Biochemist: The target is a CdiI immunity protein domain-containing protein from Ancalomicrobiaceae, or possibly one domain of it. What site does the minibinder cover?

Target sequence: MKIPPYFQRASEGFYQGALEYGGHTVEDCVGFGVGSVPQSQCPTLLEWLDFLIASPPEVVAEAWSSLRCEYDWEDPEFIRDILRQMRELCAHRVATGGGGMPG

Starting binder: MSKKEMIERAVEIARREMRRLGMENPNLDNFIRFGILRAVMEAKGPEEVEEVAREFLEKHSYNYENFIKKFGKEKVEELVREVVEAIIRIMRQ

This is the structural model for those sequences.
């Protein structure tokens, strides 16, 4: 599956060792990844996330497996939960124009 | 010293520096912790820490530039410098 650059960027908060050695939570990884996406790309990322969250499980799993992500999860419902967390932060950035994001 | 212990030690030093510089911020804390993680996990030794840190800041330049806007370039660069030097010292122990 072709992955948009802004979705690839959002996933890059899941660095190897973050959960095991860094003491990061899934929320920390999601926050860092989405926070790395330029403000101008947030509306497009939001549309992409809405599409994936509404997709069949096999599409959700394929999208995640197509990423160059160091955490290659296979459970589509777990992945969908990650996507919902990304969507929540992304929607907040769109609604606020990034004014509530310190970085 | 294990990678986990090195990361924990460097994070403690980074948080102390953020307090000293008046830069305590949850998003900055999260950003610095990811930078420390990458440096400890990727650098093959203390001599590589600076290059790995630079690569991290370039890859995540959107975040980095926003912190510079919020706290000022001088304070952010000082924080980065102190954290890089701390990681180097920890690795040499």
């Amino acid at each position: 599956m072709k992955i948009p650059p802004y979705f690839q960027r959002a996933s890059e908060g899941f660095y190897q060792g973050a959960l095991e050695y860094g003491g990061h939570t899934v929320e920390d990884c999601v926050g860092f990844g989405v926070g790395s996406v330029p403000q101008s790309q947030c509306p497009t990322l939001l549309e992409w996330l809405d599409f994936l969250i509404a997709s069949p499980p096999e599409v959700v799993a394929e999208a995640w497996s197509s990423l160059r992500c160091e955490y290659d999860w296979e459970d589509p419902e777990f992945i969908r939960d990650i996507l919902r967390q990304m969507r929540e932060l992304c929607a907040h950035r769109v609604a606020t124009g990034g004014g509530g994001m310190p970085g | 010293m294990s990678k986990k212990e090195m990361i924990e030690r460097a994070v403690e030093i980074a948080r102390r520096e953020m307090r000293r510089l008046g830069m305590e911020n949850p998003n900055l804390d999260n950003f610095i912790r990811f930078g420390i993680l990458r440096a400890v996990m990727e650098a093959k030794g203390p001599e590589e820490v600076e290059e790995v840190a630079r690569e991290f800041l370039e890859k995540h330049s959107y975040n980095y530039e926003n912190f510079i806007k919020k706290f000022g370039k001088e304070k952010v660069e000082e924080l980065v410098r102190e954290v890089v030097e701390a990681i180097i010292r920890i690795m040499r122990q």

Structural biologist: The site spans helices and loops. The target's Asp28, Phe32 and Ser36 are helical, while its Tyr15, Tyr21, His24 and Pro102 lie in loops. The binder meets them mainly through helices 2 and 4. All structures and outcomes here are computed predictions, not laboratory measurements.

Biochemist: What happens if the binder's helix 2 takes the swap leucine 37 to tyrosine?

Structural biologist: That design comes out far behind in the prediction. Leu37 rests against the target's Gly17 and Ala18, and with tyrosine the binder has no reliable placement. Such small residues bring the target's backbone close, probably leaving too little room for a ring. The start remains the working design.

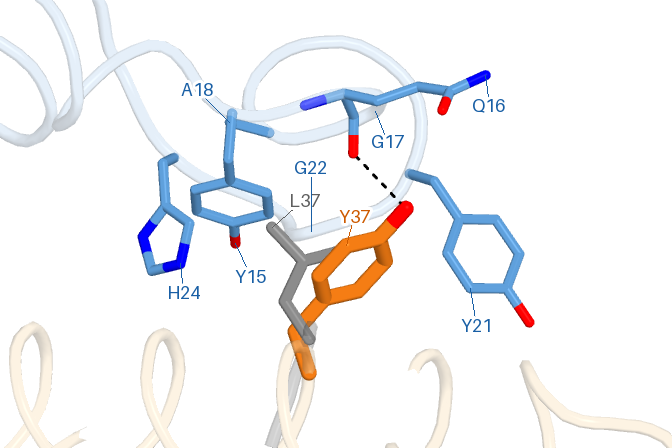
Leucine 37 to tyrosine near the target's Gly17 and Ala18, with the old side chain gray, the new one orange and target residues blue. Each close-up shows one of several predicted models, with close polar atoms joined by dashes; the text counts only contacts that most of the models share.

Biochemist: And phenylalanine 31 to histidine in helix 2, with phenylalanine 56 to tyrosine in helix 3?

Structural biologist: The pair is computed to be strongly unfavorable and is dropped. Both original rings touch the target's Phe32, whereas the new complex is uncertain. Added polarity may suit this hydrophobic cluster poorly, though either swap could be responsible.

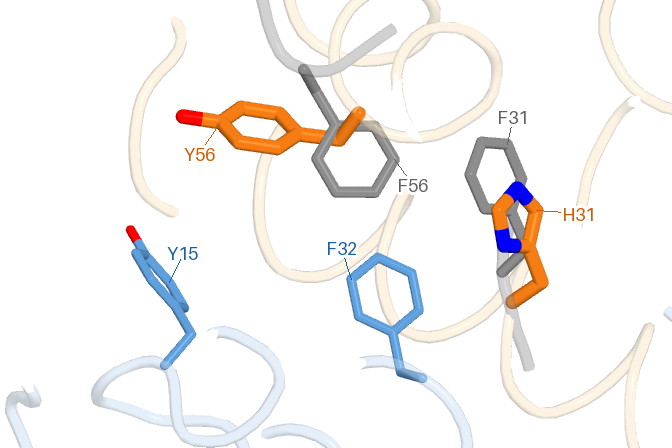
Phenylalanine 31 to histidine and phenylalanine 56 to tyrosine, with the target's Tyr15 and Phe32.

Biochemist: How about tyrosine 62 to phenylalanine, in helix 4?

Structural biologist: It is expected to be a much weaker binder, so tyrosine stays. Tyr62 lies against the target's Val37 and Pro38 and hydrogen-bonds to the backbone of its Gln39. Phenylalanine keeps that packing and adds the target's Met101, but has no hydroxyl. The lost bond appears to outweigh the added contact.

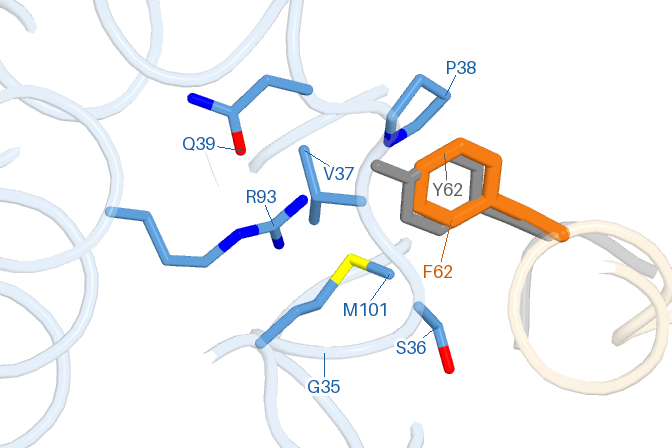
Tyrosine 62 to phenylalanine, with the target's Val37, Pro38, Gln39 and Met101.

Biochemist: What about phenylalanine 31 to tyrosine, together with asparagine 63 to glutamine in helix 4?

Structural biologist: This comes out ahead in the prediction and becomes the working design. Tyr31 retains the contact with the target's Phe32. Gln63 touches and hydrogen-bonds to the target's Ser36, as asparagine does, and also reaches its Gly35. Glutamine's extra methylene may improve the fit, but this comparison cannot divide the credit.

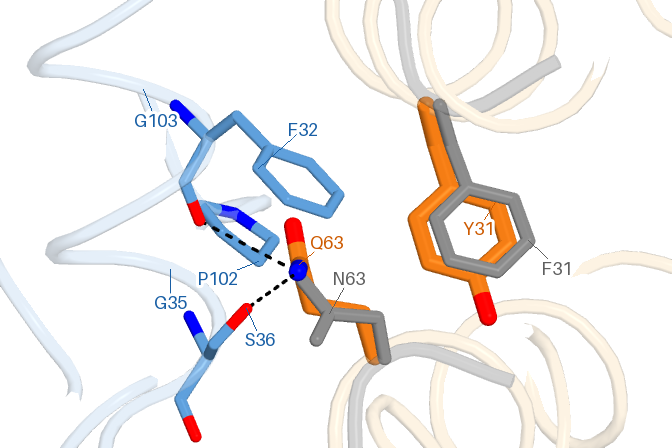
Asparagine 63 to glutamine and phenylalanine 31 to tyrosine, with the target's Phe32, Gly35 and Ser36.

Biochemist: In the binder's loops, how do asparagine 25 to tryptophan and histidine 60 to phenylalanine fare?

Structural biologist: Together they are far inferior by the score, and the working design stands. Asn25 has no lasting target contact, while His60 touches the target's Phe32 and hydrogen-bonds to its Ser36. The new binder cannot be placed with confidence, so the contacts don't show which swap is responsible.

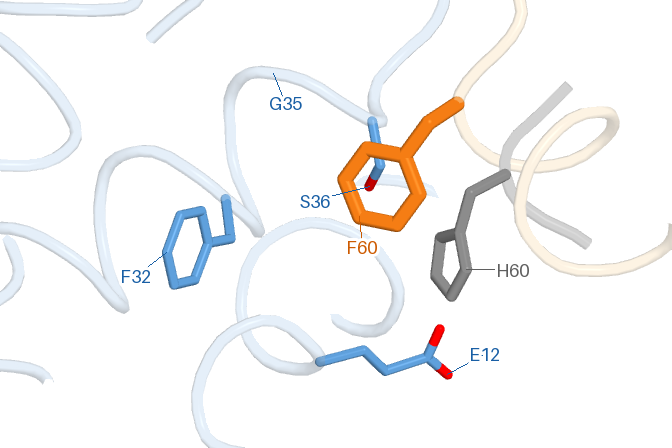
Histidine 60 to phenylalanine, with the target's Glu12, Phe32 and Ser36.

Biochemist: And in helix 1, lysine 4 to tryptophan with isoleucine 7 to leucine?

Structural biologist: The prediction puts this far behind, so neither is kept. Both original side chains lean on the target's Tyr21, and no dependable complex emerges after the swaps. A bulky indole or altered branching could disturb that fit.

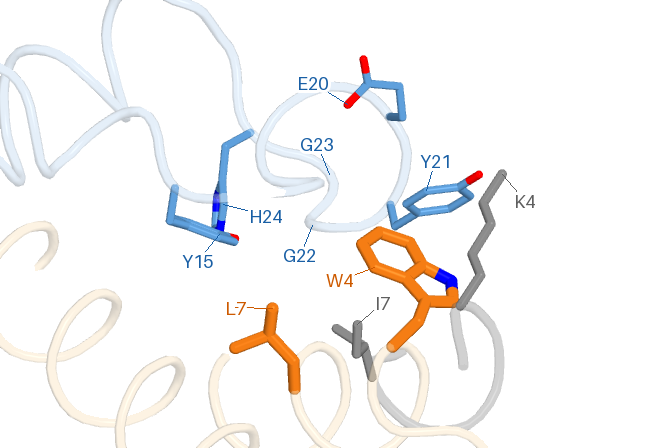
Lysine 4 to tryptophan and isoleucine 7 to leucine, with the target's Tyr21 and Gly22.

Biochemist: Suppose isoleucine 7 to leucine comes with phenylalanine 34 to tyrosine, in helix 2?

Structural biologist: That is computed to be highly unfavorable and is set aside. Leu7 still touches the target's Tyr21. Phe34 nestles among the target's Gly13, Ala18, His24, Asp28, Cys29 and Phe32, of which Tyr34 keeps only Phe32. The binder's Asn27 also leaves the target's Pro102, and Gln63 loses its bond to the target's Ser36. Suspicion falls on position 34.

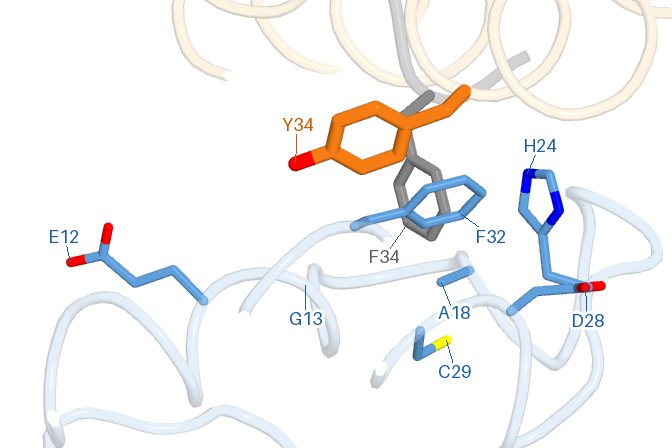
Phenylalanine 34 to tyrosine, with the target's Gly13, His24, Asp28 and Phe32.

Biochemist: What does phenylalanine 34 to tyrosine do alone?

Structural biologist: It gives what is expected to be a much weaker binder, so Phe34 stays. The well-seated ring gives way to an uncertain complex. Since only a hydroxyl is added, I infer that the pocket is too snug for it or offers it no bonding partner.

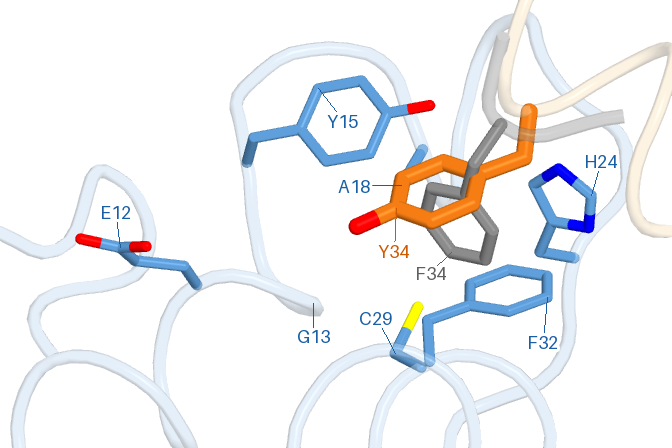
Phenylalanine 34 to tyrosine, with the target's Ala18, His24, Cys29 and Phe32.

Biochemist: How about isoleucine 7 to valine, plus glutamate 42 to leucine in helix 2?

Structural biologist: The result is about level by the score, leaving the working design unchanged. The shorter Val7 only grazes the target's Tyr21 and Gly22. Leu42 gives up glutamate's packing and hydrogen bond with the target's Tyr15, and the binder's Leu37 loses that ring too. Gains elsewhere may compensate: the binder's His60 hydrogen-bonds to Tyr15, its Arg38 forms a salt bridge with the target's Glu70, and its Met41 touches the target's Gln16.

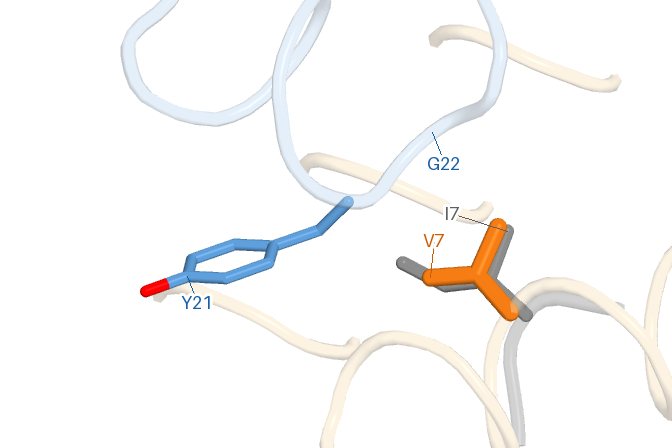
Isoleucine 7 to valine, with the target's Tyr21 and Gly22.

Biochemist: And histidine 60 to phenylalanine by itself?

Structural biologist: It is superior by the score and becomes the working design. Phe60 gives up the hydrogen bond to the target's Ser36, keeps its Phe32, and adds packing against its Arg9 and Glu12. The more hydrophobic ring plausibly suits Phe32 and the carbon portions of those charged side chains. This suggests that the earlier pairing suffers from Trp25, alone or in combination.

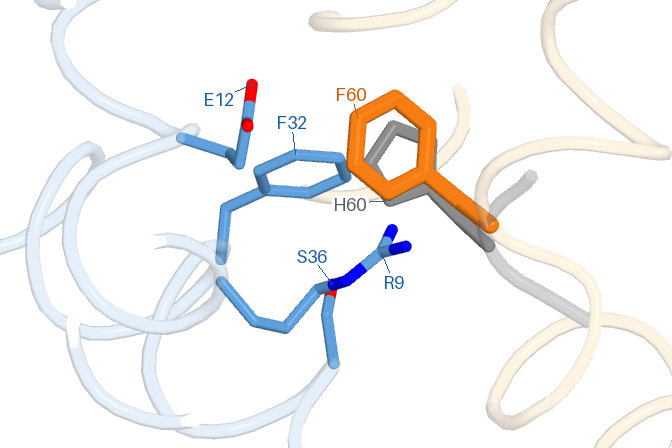
Histidine 60 to phenylalanine, with the target's Arg9, Glu12, Phe32 and Ser36.

Biochemist: From there, what about arginine 33 to threonine in helix 2, with phenylalanine 60 to aspartate?

Structural biologist: That design falls far behind in the prediction and is discarded. Arg33 forms a salt bridge with the target's Asp28, lies against its His24 and hydrogen-bonds to its Gly23 backbone. Threonine lacks that reach and charge, while Asp60 would put negative charge near the target's Glu12. Either could explain why no convincing complex forms.

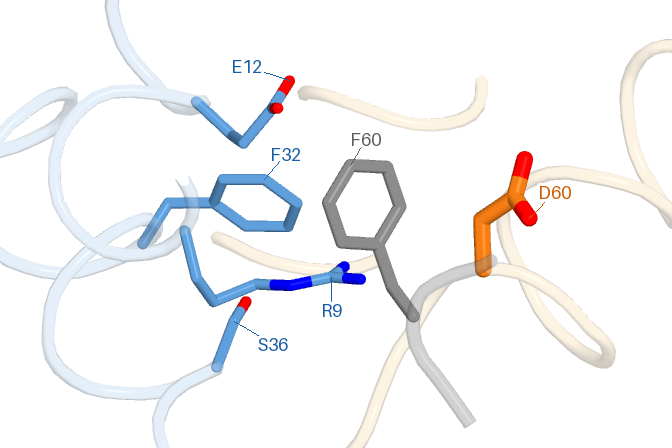
Phenylalanine 60 to aspartate, overlaid on the earlier design's pose, with the target's Arg9, Glu12 and Phe32.

Biochemist: And phenylalanine 60 to leucine with glutamine 63 to proline?

Structural biologist: A much weaker binder is expected, and neither swap carries forward. Its position on the target is unresolved. Leucine removes the ring beside the target's Phe32, while proline removes glutamine's reach to the target's Gly35 and Ser36 and may distort helix 4. Their effects can't be separated.

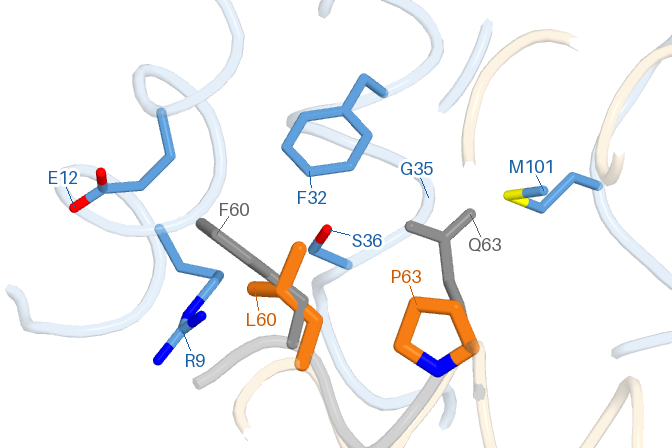
Phenylalanine 60 to leucine and glutamine 63 to proline, overlaid on the earlier design's pose, with the target's Phe32, Gly35 and Ser36.

Biochemist: What about the reversal, glutamine 63 to asparagine?

Structural biologist: It is computed to be very unfavorable, so Gln63 remains. The shorter side chain loses the target's Gly35 and Ser36 and finds no steady replacement, although the binder's Tyr62 gains the target's Met101. Asparagine does reach Ser36 in the starting design, so the need for length seems to depend on the surrounding residues.

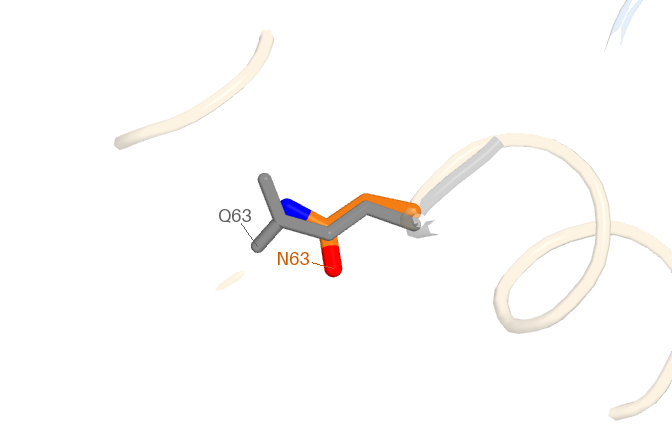
Glutamine 63 to asparagine, with the old binder overlaid on the new pose and no target residue close enough to draw.

Biochemist: How do glutamate 50 to arginine in helix 3 and lysine 73 to serine in helix 5 compare?

Structural biologist: They come out roughly even in the prediction and aren't adopted. Neither position holds a target contact before or after, which may be why the charge changes matter so little.

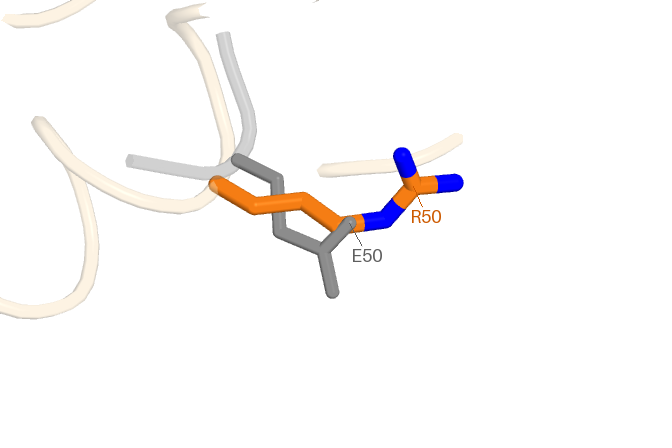
Glutamate 50 to arginine, with no target residue close enough to draw.

Biochemist: What about phenylalanine 60 to arginine with tyrosine 62 to phenylalanine?

Structural biologist: By the score it is far inferior, and the working design holds. The binder has no trustworthy placement. Arginine replaces a hydrophobic ring with positive charge near the target's Arg9, and Phe62 cannot bond to the target's Gln39. Removing that hydroxyl is already costly in the starting design, so arginine's share is unclear.

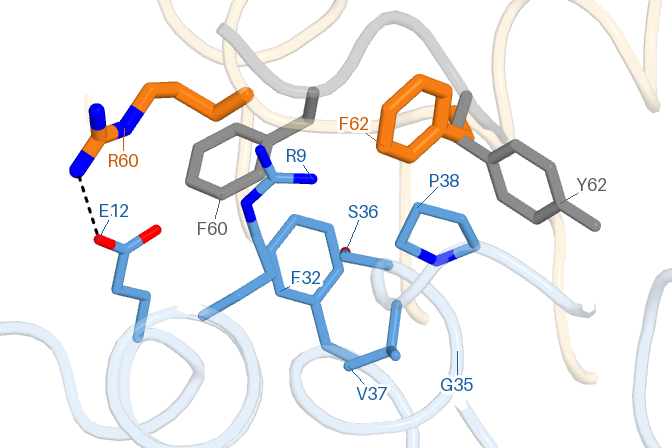
Tyrosine 62 to phenylalanine and phenylalanine 60 to arginine, with the target's Arg9, Phe32, Val37 and Pro38.

Biochemist: And valine 11 to threonine in helix 1, with lysine 70 to alanine in helix 4?

Structural biologist: The pair is computed to be favorable and joins the working design. Position 11 has no steady target contact either way, but Ala70 touches the target's Pro102, which lysine does not. The binder's Phe71 also gains Pro102, its Pro26 meets the target's Met101, and its Gln63 bonds to the target's Ser36 backbone, while its Lys4 leaves the target's Tyr21. Alanine may let the target's tail settle closer, though neither swap is isolated.

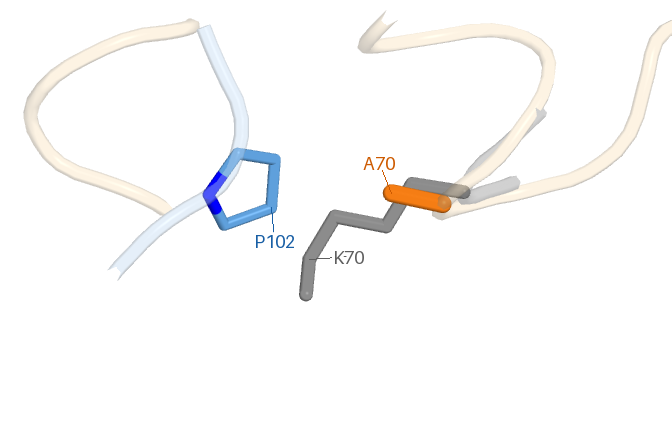
Lysine 70 to alanine, with the target's Pro102.

Biochemist: Which design is best overall?

Structural biologist: That one, which comes out far ahead of the start, with a confidently predicted interface. It carries valine 11 to threonine, phenylalanine 31 to tyrosine, histidine 60 to phenylalanine, asparagine 63 to glutamine and lysine 70 to alanine.

Final binder: MSKKEMIERATEIARREMRRLGMENPNLDNYIRFGILRAVMEAKGPEEVEEVAREFLEKFSYQYENFIKAFGKEKVEELVREVVEAIIRIMRQ

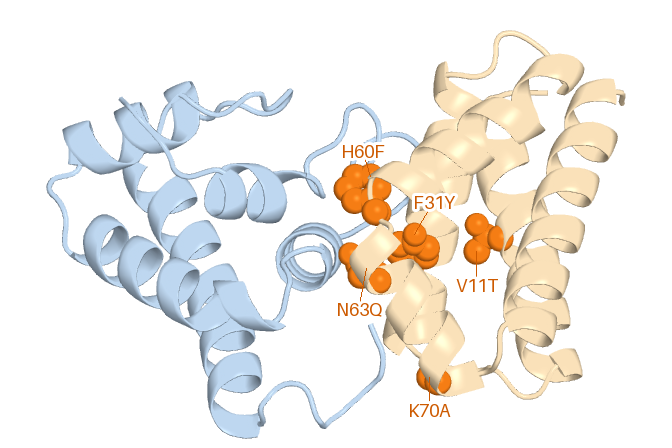
The whole final complex, with the target pale blue, the binder pale orange and side chains that differ from the start as orange spheres.

Biochemist: So what does this target want from a binder?

Structural biologist: The predictions favor aromatic rings around the target's Phe32, supplied by the binder's Tyr31, Phe34, Phe56 and Phe60. In helix 4, they favor Tyr62's hydroxyl for the target's Gln39 backbone and Gln63's long amide for its Gly35 and Ser36. The best design also keeps Leu37 against the target's Gly17 and Ala18, Ile7 on its Tyr21, and the positive Arg33 at its Asp28. A small residue at binder position 70 may help accommodate the target's Pro102.

They disfavor tyrosine at binder positions 34 and 37, phenylalanine at 62, and shortening Gln63. Charge at 60, threonine at 33, proline at 63 and tryptophan at 4 or 25 also look risky, though that evidence comes only from paired swaps.